Interviewer: The starting design is a 94-residue minibinder against a DUF6843 domain-containing protein from Paenibacillus.

Target sequence: MKKAVLLLIPLLLVLESCSSNKRSPNTYLIPQNYVGWVHIIYNQEGLKAIEKDNGRNIFSIPESGVLKTSAPDAEYGVASDEFYYYDEQNKQQKLDVEKMIHGQNIGKGESVDNNGKNNGPTVQSFFVGTETELQNTPYPGYPDELMK

Starting binder: GAEGLQNLDPYALLPAKDPEFLARFRDSVSVNPFIRPDITEEEFVDHTVAEVEDYFERKEGRPPSPEQLAEVREKARELYPVRRAGVERRAAAQ

The two are predicted to dock like this:
């Protein structure tokens, strides 16, 4: 009940809704002309870590839109993240997040163990493109296991 | 928006009170790729609870309290229509 929630210092939401924790800001480098979902798959042993540059985490998104990294998890919280298109000449065009970045979310890939526990990696996703491009994109082909 | 702040919350179903963050959070719910478009309300609520439980285990080393889980369920039910509207809006655009 809502009144009981208020009395018991409820939920991560209440604590974070007054002031979310700060984190280091992220810079996402997206291939020029990429339109579509980006997926960042964490905890991939043996792959590259996320680069750090001047206090920022640098996510270089490959042309596939899928970045796999050894970083164990996303850093959550509030920060001044920036999104850029970049080309082979390393020119960067900053994206207007309100117009071009949609549906950012964090979920979990599927890797169920013998006890029924899902030990899958954290997957961070967002769509790059205009609202019209988003609406014209079919529901993403997320793995069939998650569609059922 | 114009302020440039991003709230990267691994359980995007627990919105911040700031209206700009809330608007982006509701947008995230409407298009979330981890949630199949034909999910029922009960499935959506159970999915949300499972994700919050996983977050607490990884971050806090303990489960959410019964009061915290009750709030999560309430918020998930409030958000389910936002998800349905997003699915319907996308189907209409096709």
């Amino acid at each position: 009940m809502k009144k009981a929630v208020l009395l018991l210092i409820p939920l991560l939401l209440v604590l974070e809704s007054c002031s979310s924790n700060k984190r280091s800001p992220n810079t996402y480098l997206i291939p020029q002309n990429y339109v579509g979902w980006v997926h960042i798959i964490y905890n991939q042993e043996g792959l590259k870590a996320i680069e750090k540059d001047n206090g920022r985490n640098i996510f270089s998104i490959p042309e596939s839109g899928v970045l796999k990294t050894s970083a164990p998890d996303a850093e959550y919280g509030v920060a001044s993240d920036e999104f850029y298109y970049y080309d082979e000449q390393n020119k960067q065009q900053k994206l207007d997040v309100e117009k071009m970045i949609h549906g950012q979310n964090i979920g979990k890939g599927e890797s169920v163990d013998n006890n029924g526990k899902n030990n899958g990696p954290t997957v961070q996703s967002f769509f790059v493109g205009t609202e019209t491009e988003l609406q014209n994109t079919p529901y993403p082909g997320y793995p069939d296991e998650l569609m059922k | 928006g114009a302020e440039g702040l991003q709230n990267l919350d691994p359980y995007a179903l627990l919105p911040a009170k700031d209206p700009e963050f809330l608007a982006r959070f509701r947008d995230s719910v409407s298009v979330n790729p981890f949630i199949r478009p034909d999910i029922t309300e009960e499935e959506f609520v159970d999915h949300t609870v499972a994700e919050v439980e996983d977050y607490f285990e990884r971050k806090e080393g303990r489960p959410p309290s019964p009061e915290q889980l009750a709030e999560v369920r309430e918020k998930a039910r409030e958000l389910y229509p936002v998800r349905r509207a997003g699915v319907e809006r996308r189907a209409a655009a096709q």

How does it sit?

Designer: All structures and binding outcomes here are computed predictions, with nothing measured. The binder's opening loop runs along target residues Gly77 to Asp81. Binder Val31 and Pro33 rest on target Trp37, while binder Phe34 reaches target Val123 and Tyr142. Helix 3 forms salt bridges with target Asp73 and Lys108.

Interviewer: What happens with K17I in a binder loop and K75Y in helix 4?

Designer: Predicted binding is probably weaker, so the start remains the running best. Neither lysine has a steady target contact, and the variant cannot be placed reliably, so contacts offer no explanation.

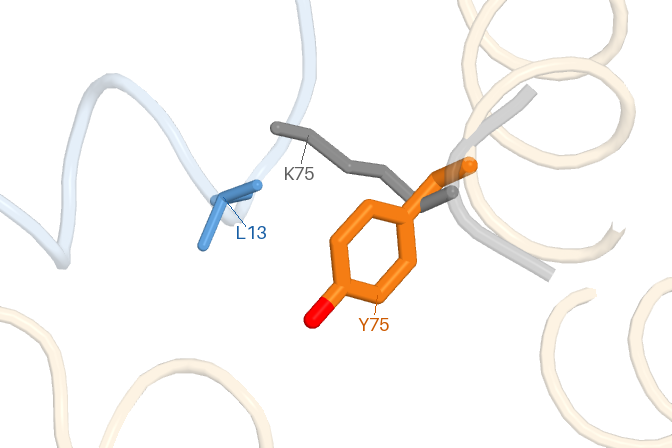
K75Y is overlaid on the earlier pose near target Leu13, with the old side chain gray, the new one orange and target residues blue. In every panel, a dashed line is a polar contact in that particular model; the description keeps to bonds found in a majority of the models.

Interviewer: And K59L, in helix 3?

Designer: This design is predicted to bind more weakly and is dropped. The lysine lies against target Tyr76. A shorter, branched leucine may fit that ring less well, though there is no dependable pose to check.

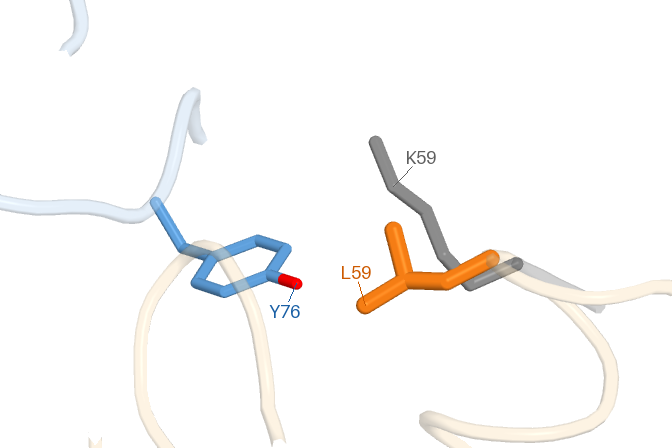
K59L is overlaid on the earlier pose beside target Tyr76.

Interviewer: What about loop mutation K17A with E51V in helix 3?

Designer: The pair is predicted to be very damaging and is not kept. Binder Lys17 has no lasting contact, and binder Glu51 only grazes target Ile106 and Gly107. With the new pose uncertain, the cause is unclear.

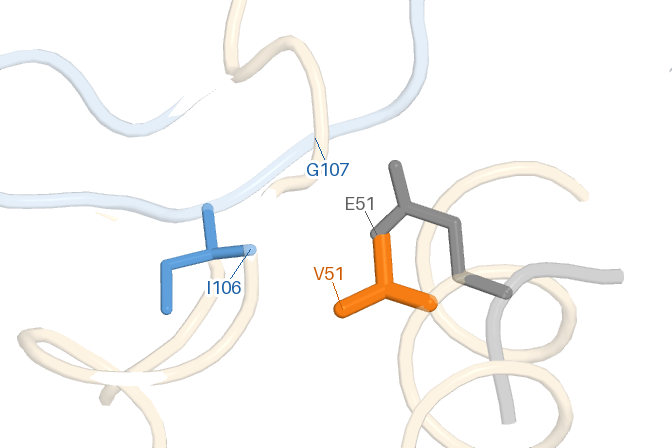
E51V is overlaid on the earlier pose beside target Ile106 and Gly107.

Interviewer: How do D9A and F34L, both in loops, fare?

Designer: The modelled interaction gets stronger, making this the running best. Binder position 9 brushes target Tyr76 either way. Leucine at 34 keeps the phenylalanine's contacts with target Gly107, Val123 and Tyr142, while giving up Asn105 and Leu146. A smaller hydrophobic group may settle better there, but neither mutation can take sole credit.

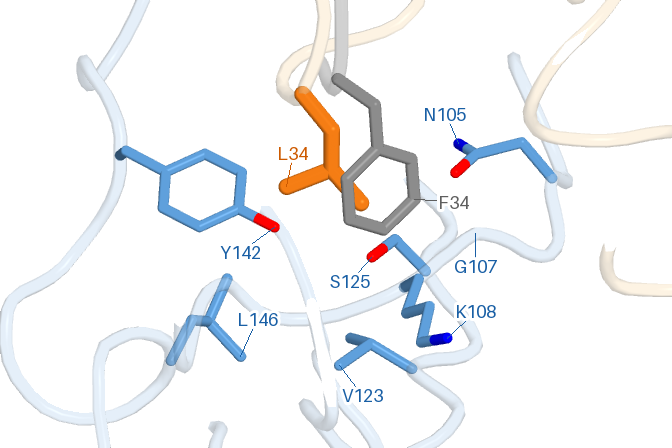
F34L is shown among target Asn105, Gly107, Val123, Tyr142 and Leu146.

Interviewer: What of D27S, Y55Q and K75E, in helices 2, 3 and 4?

Designer: This design is predicted to bind more tightly, and all three carry forward. Binder Ser27 loses a faint contact with target Gly103, binder Gln55 leaves target Tyr76 to skim Ile106, and binder Glu75 gains contact with target Leu11. The pose shifts, and target Glu110 gains a backbone hydrogen bond with binder Leu34 and a salt bridge with binder Arg36. Those links may explain the gain.

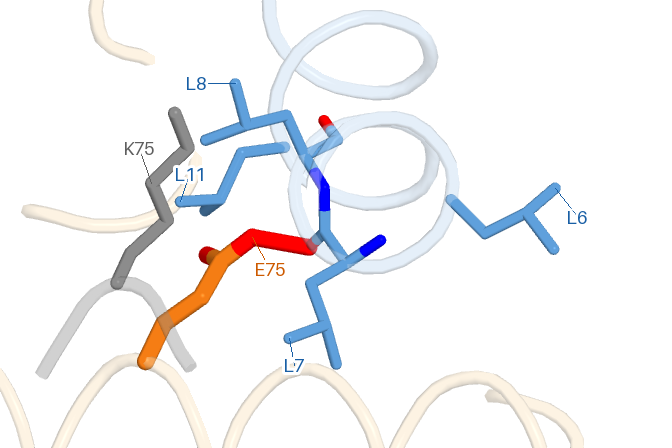
K75E is shown with target Leu6, Leu7, Leu8 and Leu11.

Interviewer: What does V31I do in helix 2?

Designer: Predicted binding is far weaker, so valine stays. Isoleucine still meets target Trp37 and also reaches Gly103 and Leu134. But the binder moves, and its Ser28, Pro33 and Leu34 lose packing against target Gly103, Pro140 and Gly109, respectively. The extra bulk seems to displace its neighbours.

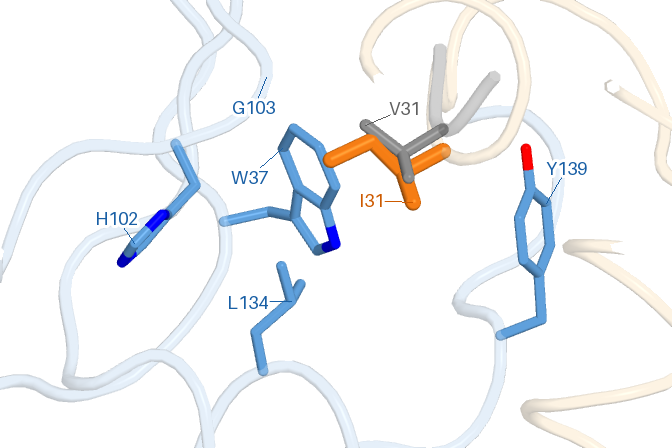
V31I is shown with target Trp37, Gly103 and Leu134.

Interviewer: And S27E, in the same helix?

Designer: The mutation is predicted to be advantageous and joins the running best. Serine has no steady partner, whereas glutamate sits near target Glu131, a like charge that cannot explain the gain. The benefit may come from a shift in pose, in which binder Leu5 trades packing for backbone hydrogen bonds with target Arg23 and Ala79.

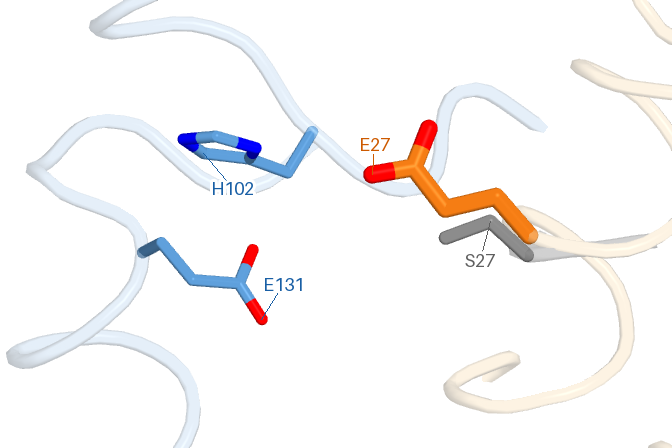
S27E is shown with target His102 and Glu131.

Interviewer: How about R83M, in helix 4?

Designer: By the model, this design is much less likely to bind, so arginine stays. The arginine only brushes target Tyr139, yet with methionine, which finds no steady partner, the binder adopts a different pose. So faint a contact hardly explains so large a loss.

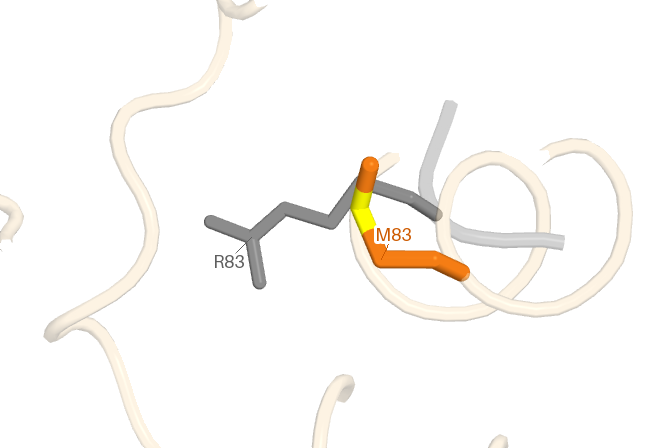
R83M is shown with the old binder overlaid on the new pose and no target residue near enough to draw.

Interviewer: Suppose V31I comes with R83K and A93I in helix 4?

Designer: The modelled interaction gets much weaker, and none is kept. In the running best, these positions touch target Trp37, Tyr139 (lightly) and Gln135, respectively. The variant has no trustworthy pose. V31I could account for the loss, leaving the other two hard to judge.

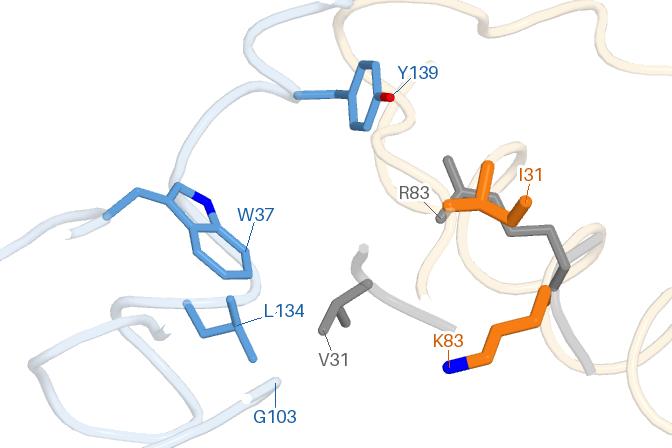
V31I and R83K are overlaid on the earlier pose near target Trp37, Gly103, Leu134 and Tyr139.

Interviewer: What comes of loop mutations L8F and L34Y, plus R89H in helix 4?

Designer: They are predicted to be strongly damaging together and are discarded. Binder position 8 goes from resting on target Gln104 to grazing Ile106. Binder Tyr34 gains a hydrogen bond to target His39, and binder His89 meets target Gln135 more fully than arginine does. However, the pose shifts and binder Leu5 loses its backbone hydrogen bonds, which may outweigh those additions.

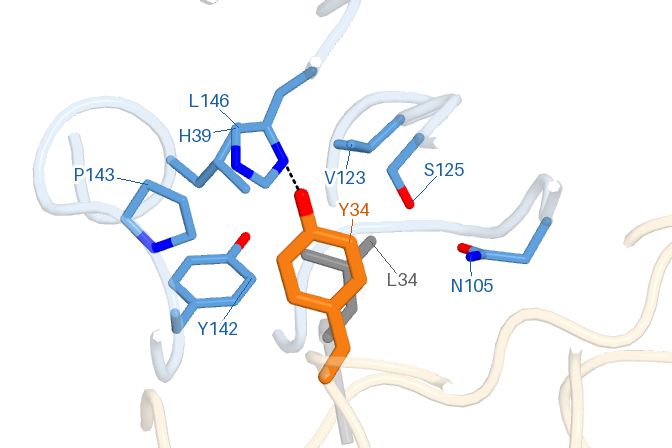
L34Y is shown among target His39, Val123, Tyr142, Pro143 and Leu146.

Interviewer: And R83M with R89A, both in helix 4?

Designer: This design is predicted to bind far more weakly, leaving the running best unchanged. The arginines' light contacts with target Tyr139 and Gln135 disappear. In a different pose, the methionine lies on target Pro10 and the alanine has no steady partner. The outcome resembles that of R83M alone.

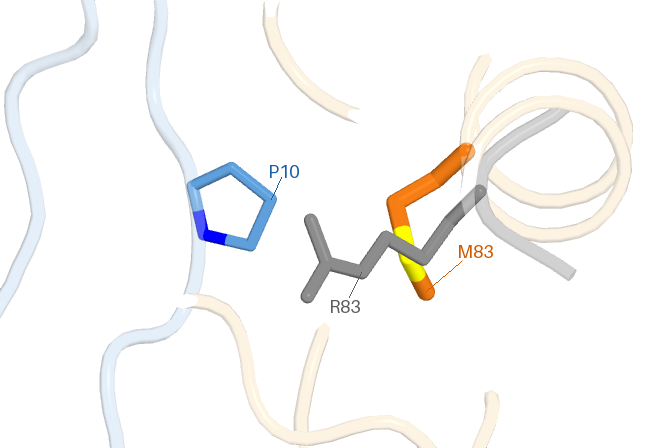
R83M is shown near target Pro10, with the old binder overlaid on the new pose.

Interviewer: What about G4I in the opening loop with V31L in helix 2?

Designer: Predicted binding is weaker, and both are dropped. Where glycine only skims the target, binder Ile4 takes over its neighbour Leu5's backbone bonds to target Arg23 and Ala79, suggesting that the loop slips by one residue. Binder Leu31, like isoleucine there, reaches beyond target Trp37 to Gly103 and Leu134. Either slippage or crowding could be responsible.

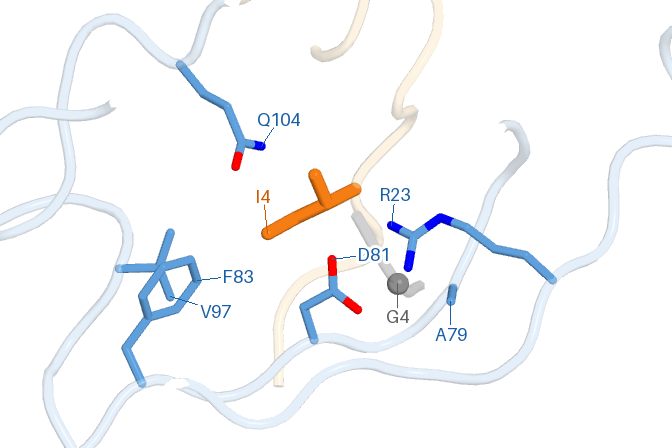
G4I is shown near target Arg23, Ala79 and Asp81, with the old binder overlaid on the new pose.

Interviewer: How does L5F in that loop fare with R58G in helix 3?

Designer: The design is far less likely to bind, by the model, and is set aside. Binder position 5 loses its backbone bonds and its contact with target Val97, merely grazing target Ile106. Glycine removes the arginine's salt bridge to target Asp73 and hydrogen bond to target Tyr76, and may loosen the helix. Binder Asn7 also loses hydrogen bonds, so several anchors appear to give way together.

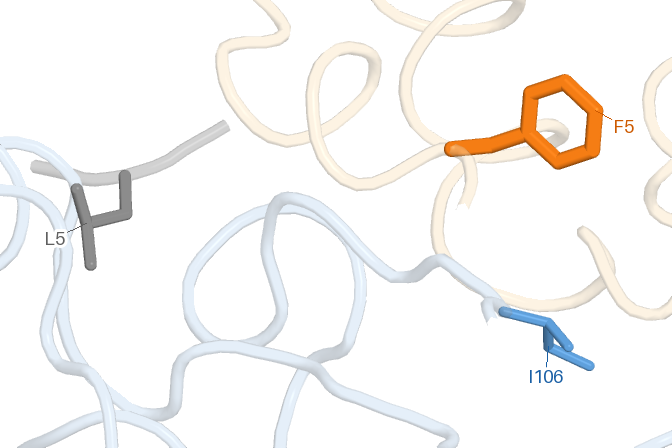
L5F is shown near target Ile106, with the old binder overlaid on the new pose.

Interviewer: What of Q6R in the opening loop, E51D in helix 3 and R89F in helix 4?

Designer: The modelled interaction becomes far weaker, so the running best stands. Beforehand, binder Gln6 rests on target Val78, binder Arg89 brushes target Gln135, and binder Glu51 hydrogen-bonds to the backbone of target Lys108 and Gly109. Aspartate may be too short for those bonds, but without a reliable pose or separate mutations, that is a guess.

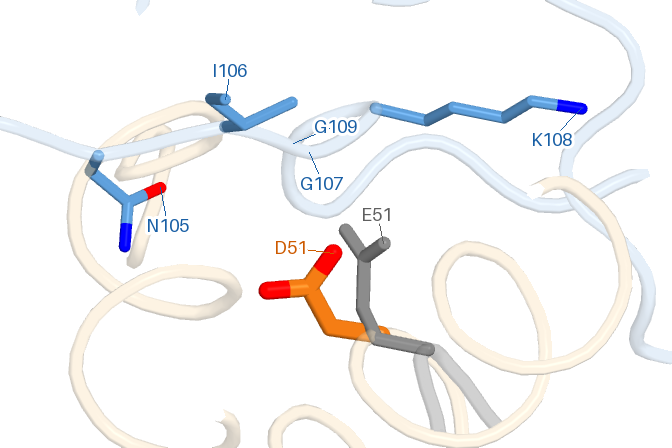
E51D is overlaid on the earlier pose beside target Gly107, Lys108 and Gly109.

Interviewer: And the loop mutations N7T and N32S?

Designer: These are predicted to be highly damaging as a pair, so both asparagines stay. Binder Asn7 hydrogen-bonds to target Arg23 and the backbone of Glu75 and Gly77, whereas threonine simply leans on target Val78. At binder position 32, packing against target Asn105 fades to light touches there and on Tyr139. Losing the Asn7 network is a plausible cause, though it is not isolated.

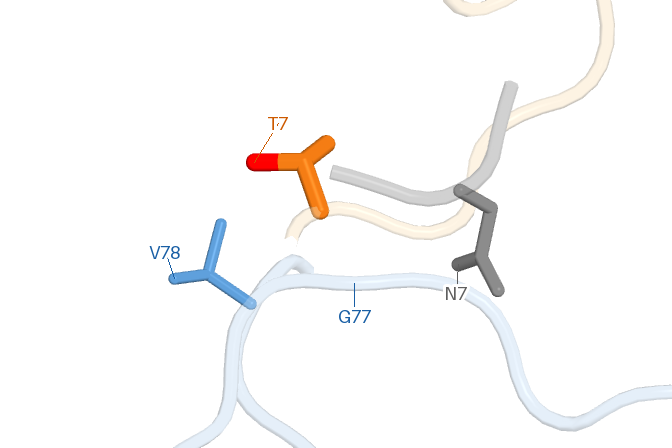
N7T is shown near target Gly77 and Val78, with the old binder overlaid on the new pose.

Interviewer: Which design is best overall?

Designer: The one carrying D9A, D27E, F34L, Y55Q and K75E relative to the start. It is predicted to bind far more tightly than the starting design, with a confidently modelled interface.

Final sequence: GAEGLQNLAPYALLPAKDPEFLARFRESVSVNPLIRPDITEEEFVDHTVAEVEDQFERKEGRPPSPEQLAEVREEARELYPVRRAGVERRAAAQ

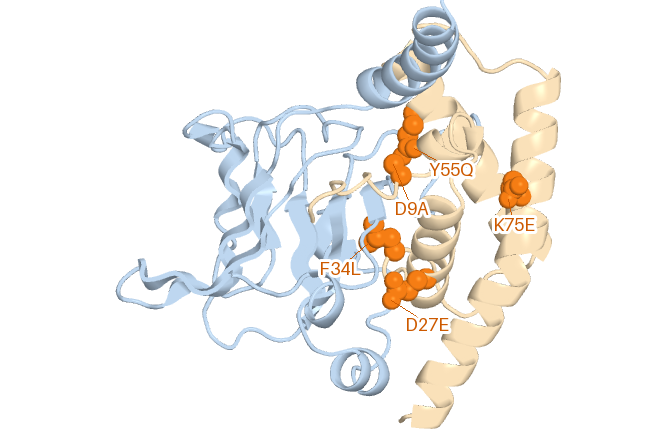
The final complex shows the target in pale blue and the binder in pale orange, with side chains that differ from the start as orange spheres.

Interviewer: What does this target want from a binder?

Designer: The predictions favor hydrogen bonds to its exposed backbone: from binder Leu5 and Asn7 to target Glu75, Gly77 and Ala79, and from binder Glu51 and Gln55 to target Ile106, Lys108 and Gly109. Around these, binder Arg36, Asp54 and Arg58 supply opposite charges for target Glu110, Lys108 and Asp73.

They also favor compact hydrophobic groups, with binder Val31 and Pro33 on target Trp37 and, less certainly, binder Leu34 on target Val123 and Tyr142. Glutamate is preferred to serine at binder position 27, and arginine to methionine at 83, although their own contacts do not show why. The predictions argue against enlarging binder Val31, disturbing the opening loop or shortening the polar anchors. Extra contacts at one position can cost the fit of its neighbours.